Mutations in a minibinder against thymidylate kinase

The target was thymidylate kinase, or possibly one domain of it, from an unclassified member of candidate division Zixibacteria: MKRGIFITLEGIDASGKTTQFKRLVNYLKRRGYDVVSFREPGGEDVSERIRKILLDNRFALTREAELFLYLASRSQLVLNRIIPFLKDKKIIVCDRFSDSTLAYQGYGRGLSLKLVKKLNDFATNRLVPDLTILIDVPLKESLKRAKDKKKDRLERSGISFYQRVRGGFLEIARKEKTRVKMVDGIGGVEKTWDKVKAVVDEFLQID

The starting design was an 81-residue helical minibinder: MSASDAFDRFLDYVLSFPESEREALVQKGFIFFDEVEYMDDGDGVDEDEVKSYFSDFGYTDEELELLLALYNQDKAEEAAQ

A model of the two together, with the target as the first chain:
């Protein structure tokens, strides 16, 4: 018998990812699966304490320290909870995982992609999700309501980080088409859910 | 406050700061949305609970009012689709 199934959800902020994550967990439970869910950073006692450090914007974290804190949180979660539950043949659904660190810390912060990949492999004992659902929302769509002048100033001033992160997720999806399935988040929660459900039903071979 | 006004107010707030500080402010918004979406059970959030929670993480009352308004705008738009 194979180990359990590891599913992750990824996407930038305000993509509706967390709503879809909650719906997917509930759907799989209603279908009779033995589901355990997590979010990163977090999902383990030490990892939750690390999350609080990362949330506190009064700390001036270097890019390297930020990366190590994400990796420490991930190592604790994977080794102490995810791997044991996979050995117990559960379905794991995780809100963010290693792709987030590559997108945010690699593409977004400019840290070496090769190094981040190696560190992700080290932190996770090379655990790779069986399926990753990427909820994608174009930044131009999210900025529709902004006046053109304000949009230009915001793009120069800070939104470029999000553009790099989104671009990073798109590049990951392009390189990992077998594992990563893109779902556009345009059209609201119900249309996005229909697409997420369709991807998961196909993956799990649900009639 | 109208849905379009919340987004404009947040943009104006961010743009009122020196350029070197704006990325950190956008990141504060990113962290806020991820955390509040997790706290939201589908019926909305208790705004006083959210403000109390984030006060420990270096958010000002003005920031939290703007971010909550933007969150509520985003959810109202989702519900209308």
């Amino acid at each position: 018998m194979k180990r359990g199934i590891f599913i992750t959800l990824e996407g930038i902020d305000a993509s509706g990812k967390t709503t879809q994550f909650k719906r997917l967990v509930n759907y799989l439970k209603r279908r009779g699966y033995d589901v355990v869910s997590f979010r990163e950073p977090g999902g383990e006692d030490v990892s939750e304490r690390i999350r609080k450090i990362l949330l506190d914007n009064r700390f001036a974290l270097t890019r390297e320290a930020e990366l190590f804190l994400y990796l420490a949180s991930r190592s604790q979660l994977v080794l102490n909870r995810i791997i044991p539950f996979l050995k117990d043949k559960k379905i794991i659904v995780c809100d963010r995982f290693s792709d987030s660190t590559l997108a945010y810390q690699g593409y977004g912060r400019g840290l070496s992609l090769k190094l981040v990949k190696k560190l992700n492999d080290f932190a996770t004992n090379r655990l790779v999700p069986d399926l990753t659902i990427l909820i994608d929302v174009p930044l131009k769509e999210s900025l529709k309501r902004a006046k053109d002048k304000k949009k230009d100033r915001l793009e120069r001033s800070g939104i470029s980080f999000y553009q790099r992160v989104r671009g990073g997720f798109l590049e990951i999806a392009r390189k990992e088409k077998t594992r990563v399935k893109m779902v556009d988040g345009i059209g609201g929660v119900e249309k996005t859910w229909d697409k997420v459900k369709a991807v998961v039903d196909e993956f799990l071979q649900i009639d | 406050m109208s849905a379009s006004d919340a987004f404009d107010r947040f943009l104006d707030y961010v743009l009122s700061f020196p350029e070197s500080e704006r990325e950190a402010l956008v990141q504060k918004g990113f962290i806020f949305f991820d955390e509040v979406e997790y706290m939201d059970d589908g019926d909305g959030v208790d705004e006083d609970e959210v403000k109390s929670y984030f006060s420990d993480f270096g958010y000002t009352d003005e920031e939290l009012e703007l971010l909550l308004a933007l969150y509520n705008q985003d959810k109202a738009e989702e519900a209308a689709q």

The site mixed charged and nonpolar surfaces. Binder helix 2 ran from the target's Ser157 and Tyr162, past Asp13, to Lys22, Arg39 and Arg51. Helix 1 lay along target Ala146 to Leu154, helix 3 met Lys52 to Arg58, and helix 4 reached Val189. All structures and binding effects described here were computed, not measured in a laboratory. Each mutant was compared with the parent sequence, meaning the best design up to that point.

The mutant combining L15A, F57L and Q73E was predicted to bind about as tightly as the parent sequence and was not kept. In helix 3, Leu57 lost the phenylalanine's contact with target Lys52 but still lay against Leu55 and Asp56 and preserved the backbone hydrogen bonds to Asn57. Ala15 no longer reached target Arg153, and Glu73 gave up only a glancing contact with Arg145.

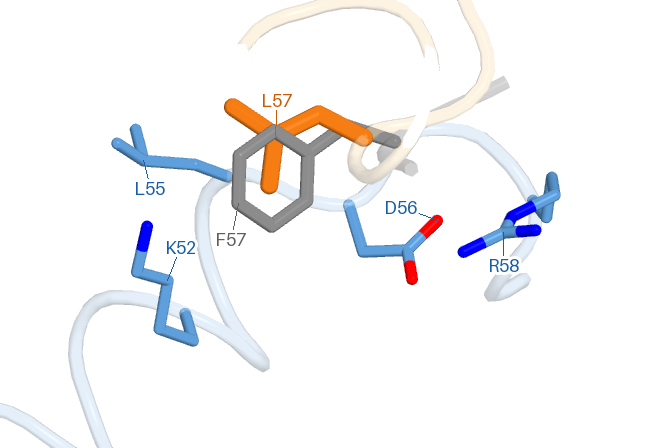
F57L, with the old side chain in gray, the new one in orange, and target Lys52, Leu55, Asp56 and Arg58 in blue. Here and below, any dashes link polar atoms that lie close in one sampled model; some don't hold up in repeat predictions, and the text doesn't count them.

L15A alone left predicted binding essentially unchanged and was set aside. Shortening this helix 1 side chain removed its contact with target Arg153, while binder Val26 gained one with Gly158. The leucine apparently contributed little that could not be replaced.

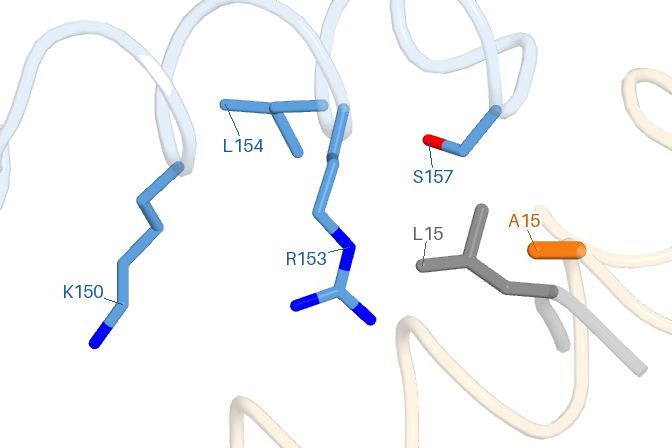
L15A beside target Lys150, Arg153, Leu154 and Ser157.

With K28S, F30Y and F57P, the binder was predicted to bind more weakly. The original residues had touched target Asn57, Asp13 and Tyr162, and the Leu55 patch, respectively, but the mutant could not be placed reliably. Proline may have distorted helix 3 where its backbone bonded to the target, though its effect was not isolated.

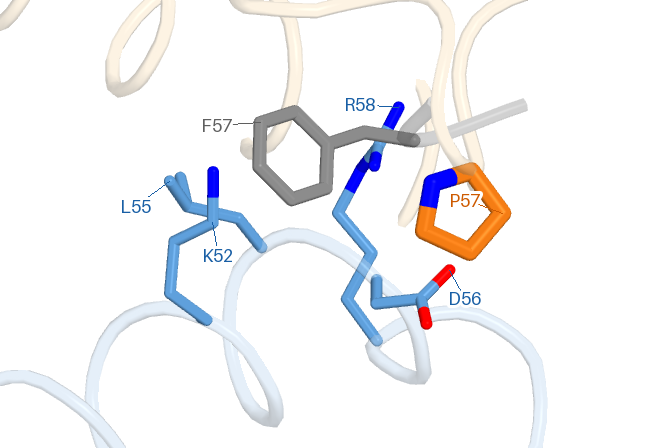
F57P beside target Lys52, Leu55, Asp56 and Arg58.

A mutant carrying E35Q, F57W and Y59S was also predicted to bind more weakly. Its position on the target was too uncertain to read new contacts. Glutamine lacks the charge that paired binder Glu35 with target Arg39 and Arg51, a plausible cost, but the bulkier Trp57 or the loss of the loop's Tyr59 could also have mattered.

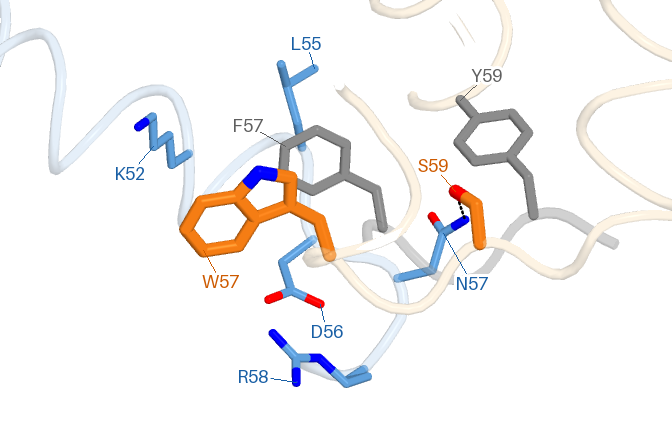
F57W and Y59S near target Lys52, Leu55, Asp56, Asn57 and Arg58.

E23W made no appreciable difference to predicted binding, so the parent sequence stayed. In helix 2, Glu23 had formed a salt bridge with target Arg109. Tryptophan instead lay against Leu154, Gly158, Ile159 and Tyr162 and hydrogen-bonded to the Gly158 backbone, suggesting a roughly even trade of charge pairing for buried surface.

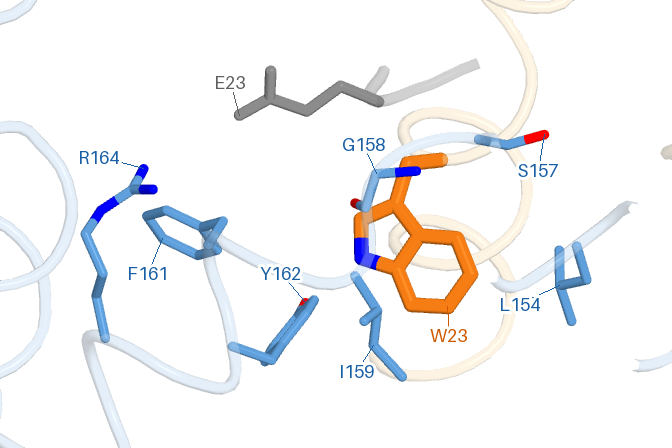
E23W among target Leu154, Gly158, Ile159, Phe161 and Tyr162.

Together, D8E, R22Q and F57L gave much the same predicted affinity and were not adopted. Gln22 removed a positive charge near target Arg153 while still touching Ser157, Glu8 only grazed Ser142, and Leu57 again lost Lys52. The binder also shifted, bringing its Tyr53 against Lys52, so the individual effects were hard to separate.

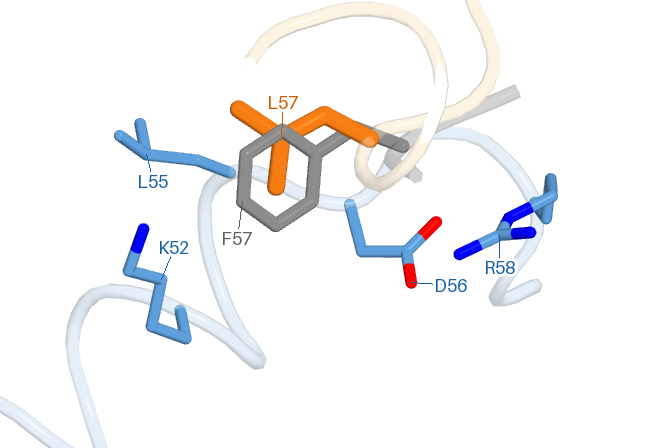
F57L near target Lys52, Leu55, Asp56 and Arg58.

The combination of F30Q, E37N and F57N was predicted to bind more weakly, and no dependable arrangement of the complex emerged. It replaced the rings resting on target Tyr162 and Leu55 with polar amides, and shortened and neutralized the side chain that hydrogen-bonded to Thr19. Any of these changes could have been responsible.

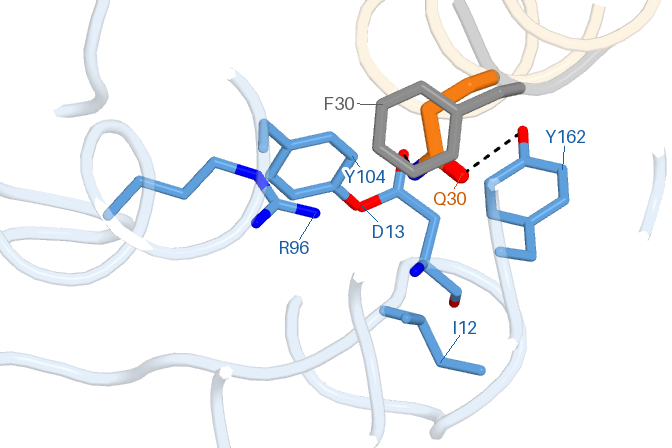
F30Q among target Ile12, Asp13, Arg96, Tyr104 and Tyr162.

The F33L mutant was predicted to bind more tightly and became the parent sequence. Either side chain at this helix 2 position merely brushed target Ala14, so local contacts did not explain the gain. Elsewhere, binder Asp8 and Asp12 formed salt bridges with target Arg153, and Val14 met Ser157. The smaller residue may have let helix 1 settle differently.

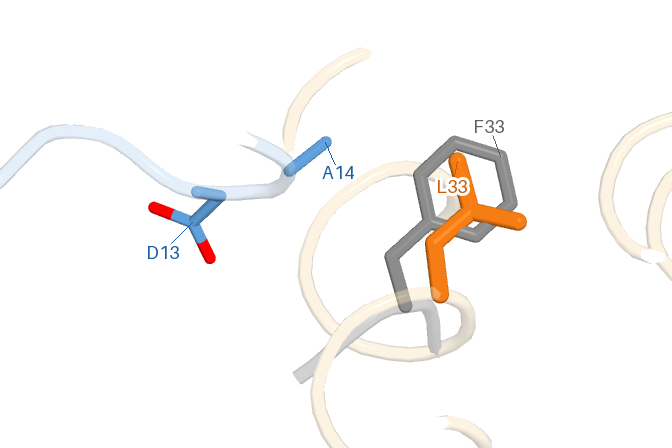
F33L beside target Asp13 and Ala14.

Adding F7W tightened predicted binding, and the mutation was carried forward with F33L. In the parent sequence, Phe7 of helix 1 had come to rest on target Leu154, whereas tryptophan lay on Leu143. The larger indole probably covered this nonpolar part of the site more fully.

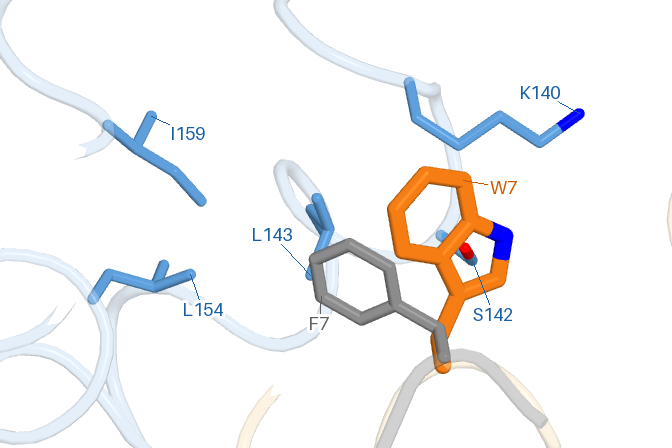
F7W among target Ser142, Leu143, Leu154 and Ile159.

Predicted binding held level with F30Y, which was not retained. The helix 2 ring stayed against target Asp13 and Tyr162 and also reached Ile159. Meanwhile binder Glu23 lost its salt bridge to Arg109 and Glu35 its contact with Leu55, perhaps cancelling any benefit.

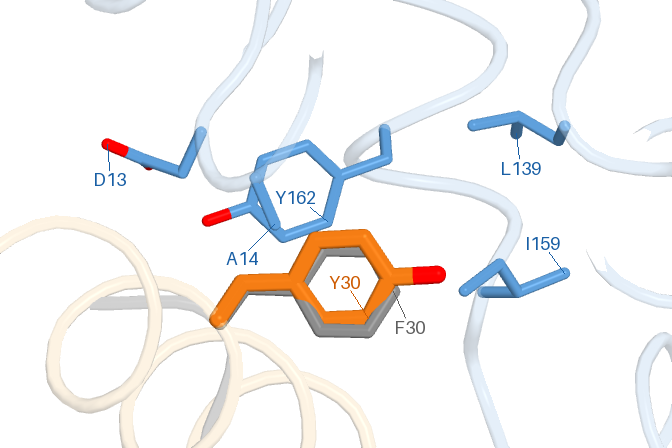
F30Y among target Asp13, Ala14, Leu139, Ile159 and Tyr162.

The mutant with S4E, L15F and F57L was predicted to bind more tightly, and all three mutations entered the parent sequence. Phe15 lay across target Lys150, Arg153 and Leu154, where leucine had touched Arg153, Arg156 and Ser157. Binder Trp7 gained contacts with Ser142, Lys144 and Ala146, although Asp8 lost its salt bridges. Glu4 made no lasting contact, and Leu57 behaved as before. An aromatic ring suits the long aliphatic stems of lysine and arginine, making L15F a plausible contributor, but no mutant tested it alone.

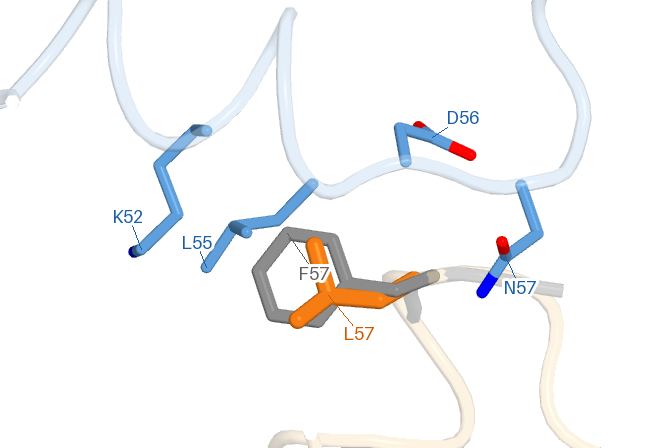
F57L beside target Lys52, Leu55, Asp56 and Asn57.

Introducing Q27F, F30H and E78W gave a binder predicted to bind far more weakly. It shifted on the target, with Phe27 reaching a patch that included Tyr70, Tyr104 and Phe161, and Trp78 of helix 4 adding contacts around Ser15. His30 hydrogen-bonded to target Asp13 but lost the phenylalanine's contacts with Ala14, Leu139, Leu143 and Tyr162. Leaving that largely nonpolar pocket may have outweighed the new contacts, though the three mutations were not separated.

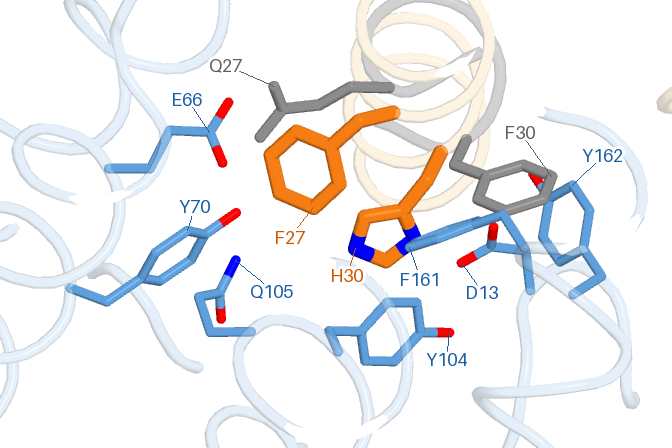
F30H and Q27F, with the old binder laid onto the new pose, near target Asp13, Tyr70, Tyr104, Phe161 and Tyr162.

Q27I weakened predicted binding. Isoleucine kept the glutamine's contact with target Tyr162 and added Phe161, but binder Trp7 came away from Ser142, Lys144 and Ala146. Trp7 had also lost contacts in the mutant containing Q27F, so a hydrophobic residue at this point on helix 2 may have drawn the binder toward Phe161 at the expense of helix 1.

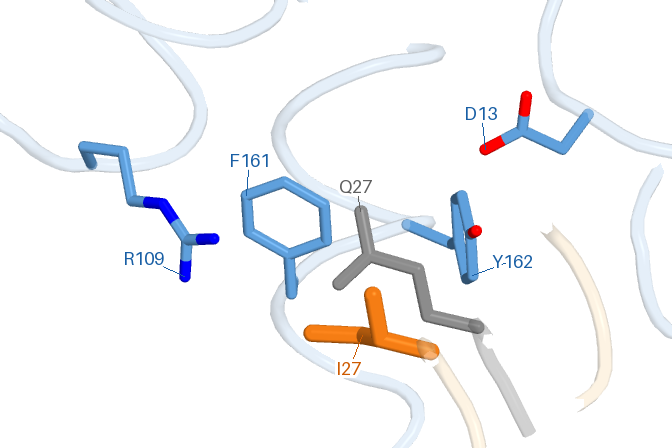
Q27I near target Asp13, Arg109, Phe161 and Tyr162.

With E23R, the binder was predicted to bind far more weakly. Glu23 by now sat against target Gly158, Ile159 and Phe161 and hydrogen-bonded to the backbone of Ser160 and Phe161, near the start of a helix, where exposed amide groups favor a carboxylate. Arginine lost those bonds, made a backbone bond to Ser157 and placed its charge near target Arg164. Since tryptophan had been tolerated in an earlier parent sequence, the charge reversal may have mattered more than the loss of the acid alone.

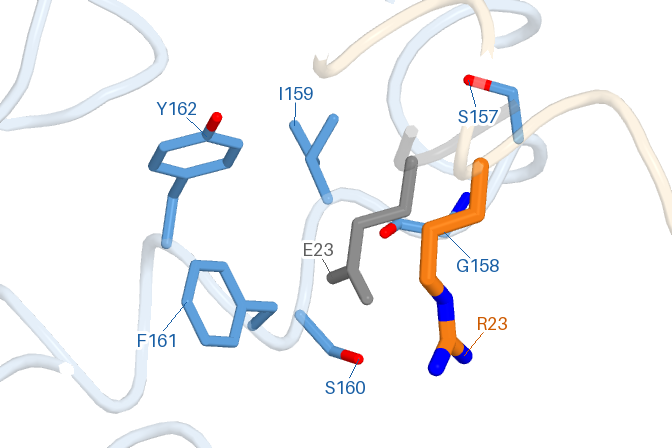
E23R beside target Ser157, Gly158, Ile159, Ser160, Phe161 and Tyr162.

Y38F was predicted to bind neither more tightly nor more weakly, and tyrosine stayed. The helix 2 ring still rested on target Thr18 and Arg39 and additionally touched Phe21, suggesting that the hydroxyl was dispensable.

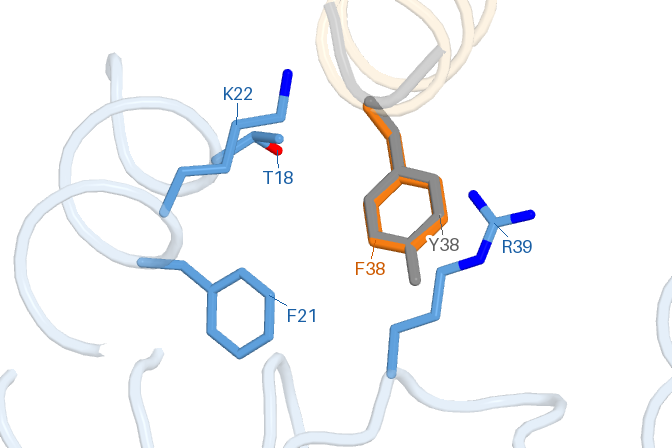
Y38F among target Thr18, Phe21, Lys22 and Arg39.

F30Y, made in the parent sequence that now included S4E, L15F and F57L, was predicted to bind far more weakly. Phe30 had come to touch target Leu139 and Leu143; tyrosine lost both and met Ile159, while binder Trp7 lost Ser142, Leu143 and Lys144. The same mutation had been neutral before the ring reached those leucines, so the more nonpolar setting probably left no suitable place for a hydroxyl.

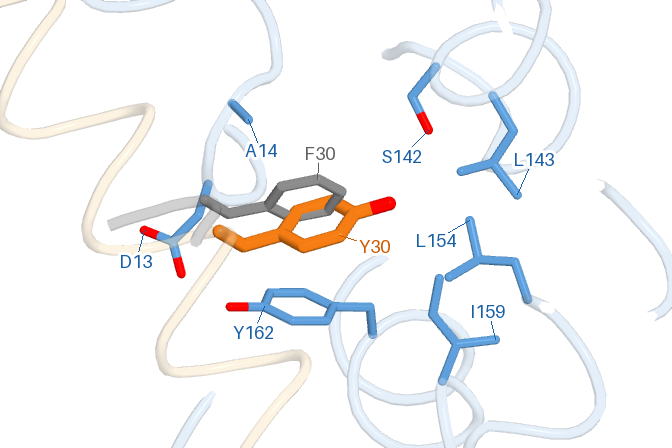
F30Y among target Asp13, Ala14, Leu143, Ile159 and Tyr162.

The best design carried S4E, F7W, L15F, F33L and F57L, had a confidently modelled interface, and was predicted to bind far more tightly than the starting design: MSAEDAWDRFLDYVFSFPESEREALVQKGFIFLDEVEYMDDGDGVDEDEVKSYFSDLGYTDEELELLLALYNQDKAEEAAQ

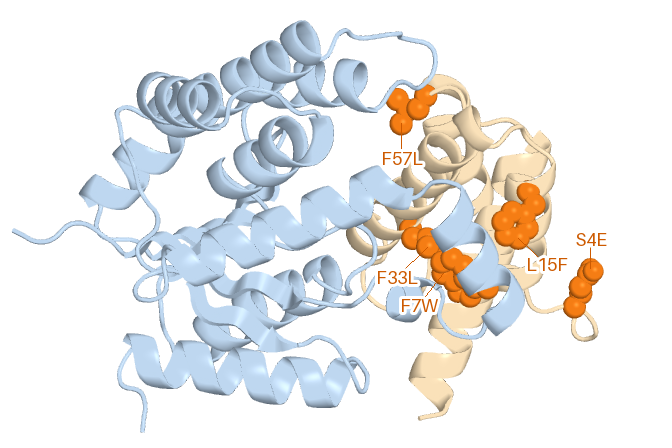
The final complex, with the target in pale blue, the binder in pale orange and the side chains that differ from the start as orange spheres.

Overall, the predictions favored large aromatic residues on binder helix 1: Trp7 against target Leu143 and its neighbors and, less certainly, Phe15 across Lys150, Arg153 and Leu154. On helix 2 they favored Phe30 in the pocket lined by target Leu139, Leu143 and Tyr162, glutamine over isoleucine at position 27, and leucine over phenylalanine at position 33. Either tyrosine or phenylalanine served at position 38, and either leucine or phenylalanine at position 57, whose backbone bonded to target Asn57.

Acidic binder residues surrounded these contacts, with Glu23 on the backbone of target Ser160 and Phe161, Asp12 at Lys150, Glu35 at Arg39 and Arg51, Glu37 at Thr19 and Lys22, and Asp74 and Glu77 at Lys144 and Arg145. Of these, only Glu23 was mutated alone. The predictions argued against a positive charge at position 23 and against polar groups at position 30 once its ring sat among the leucines. They also disfavored mutations that added local contacts while pulling Trp7 away from its patch on the target.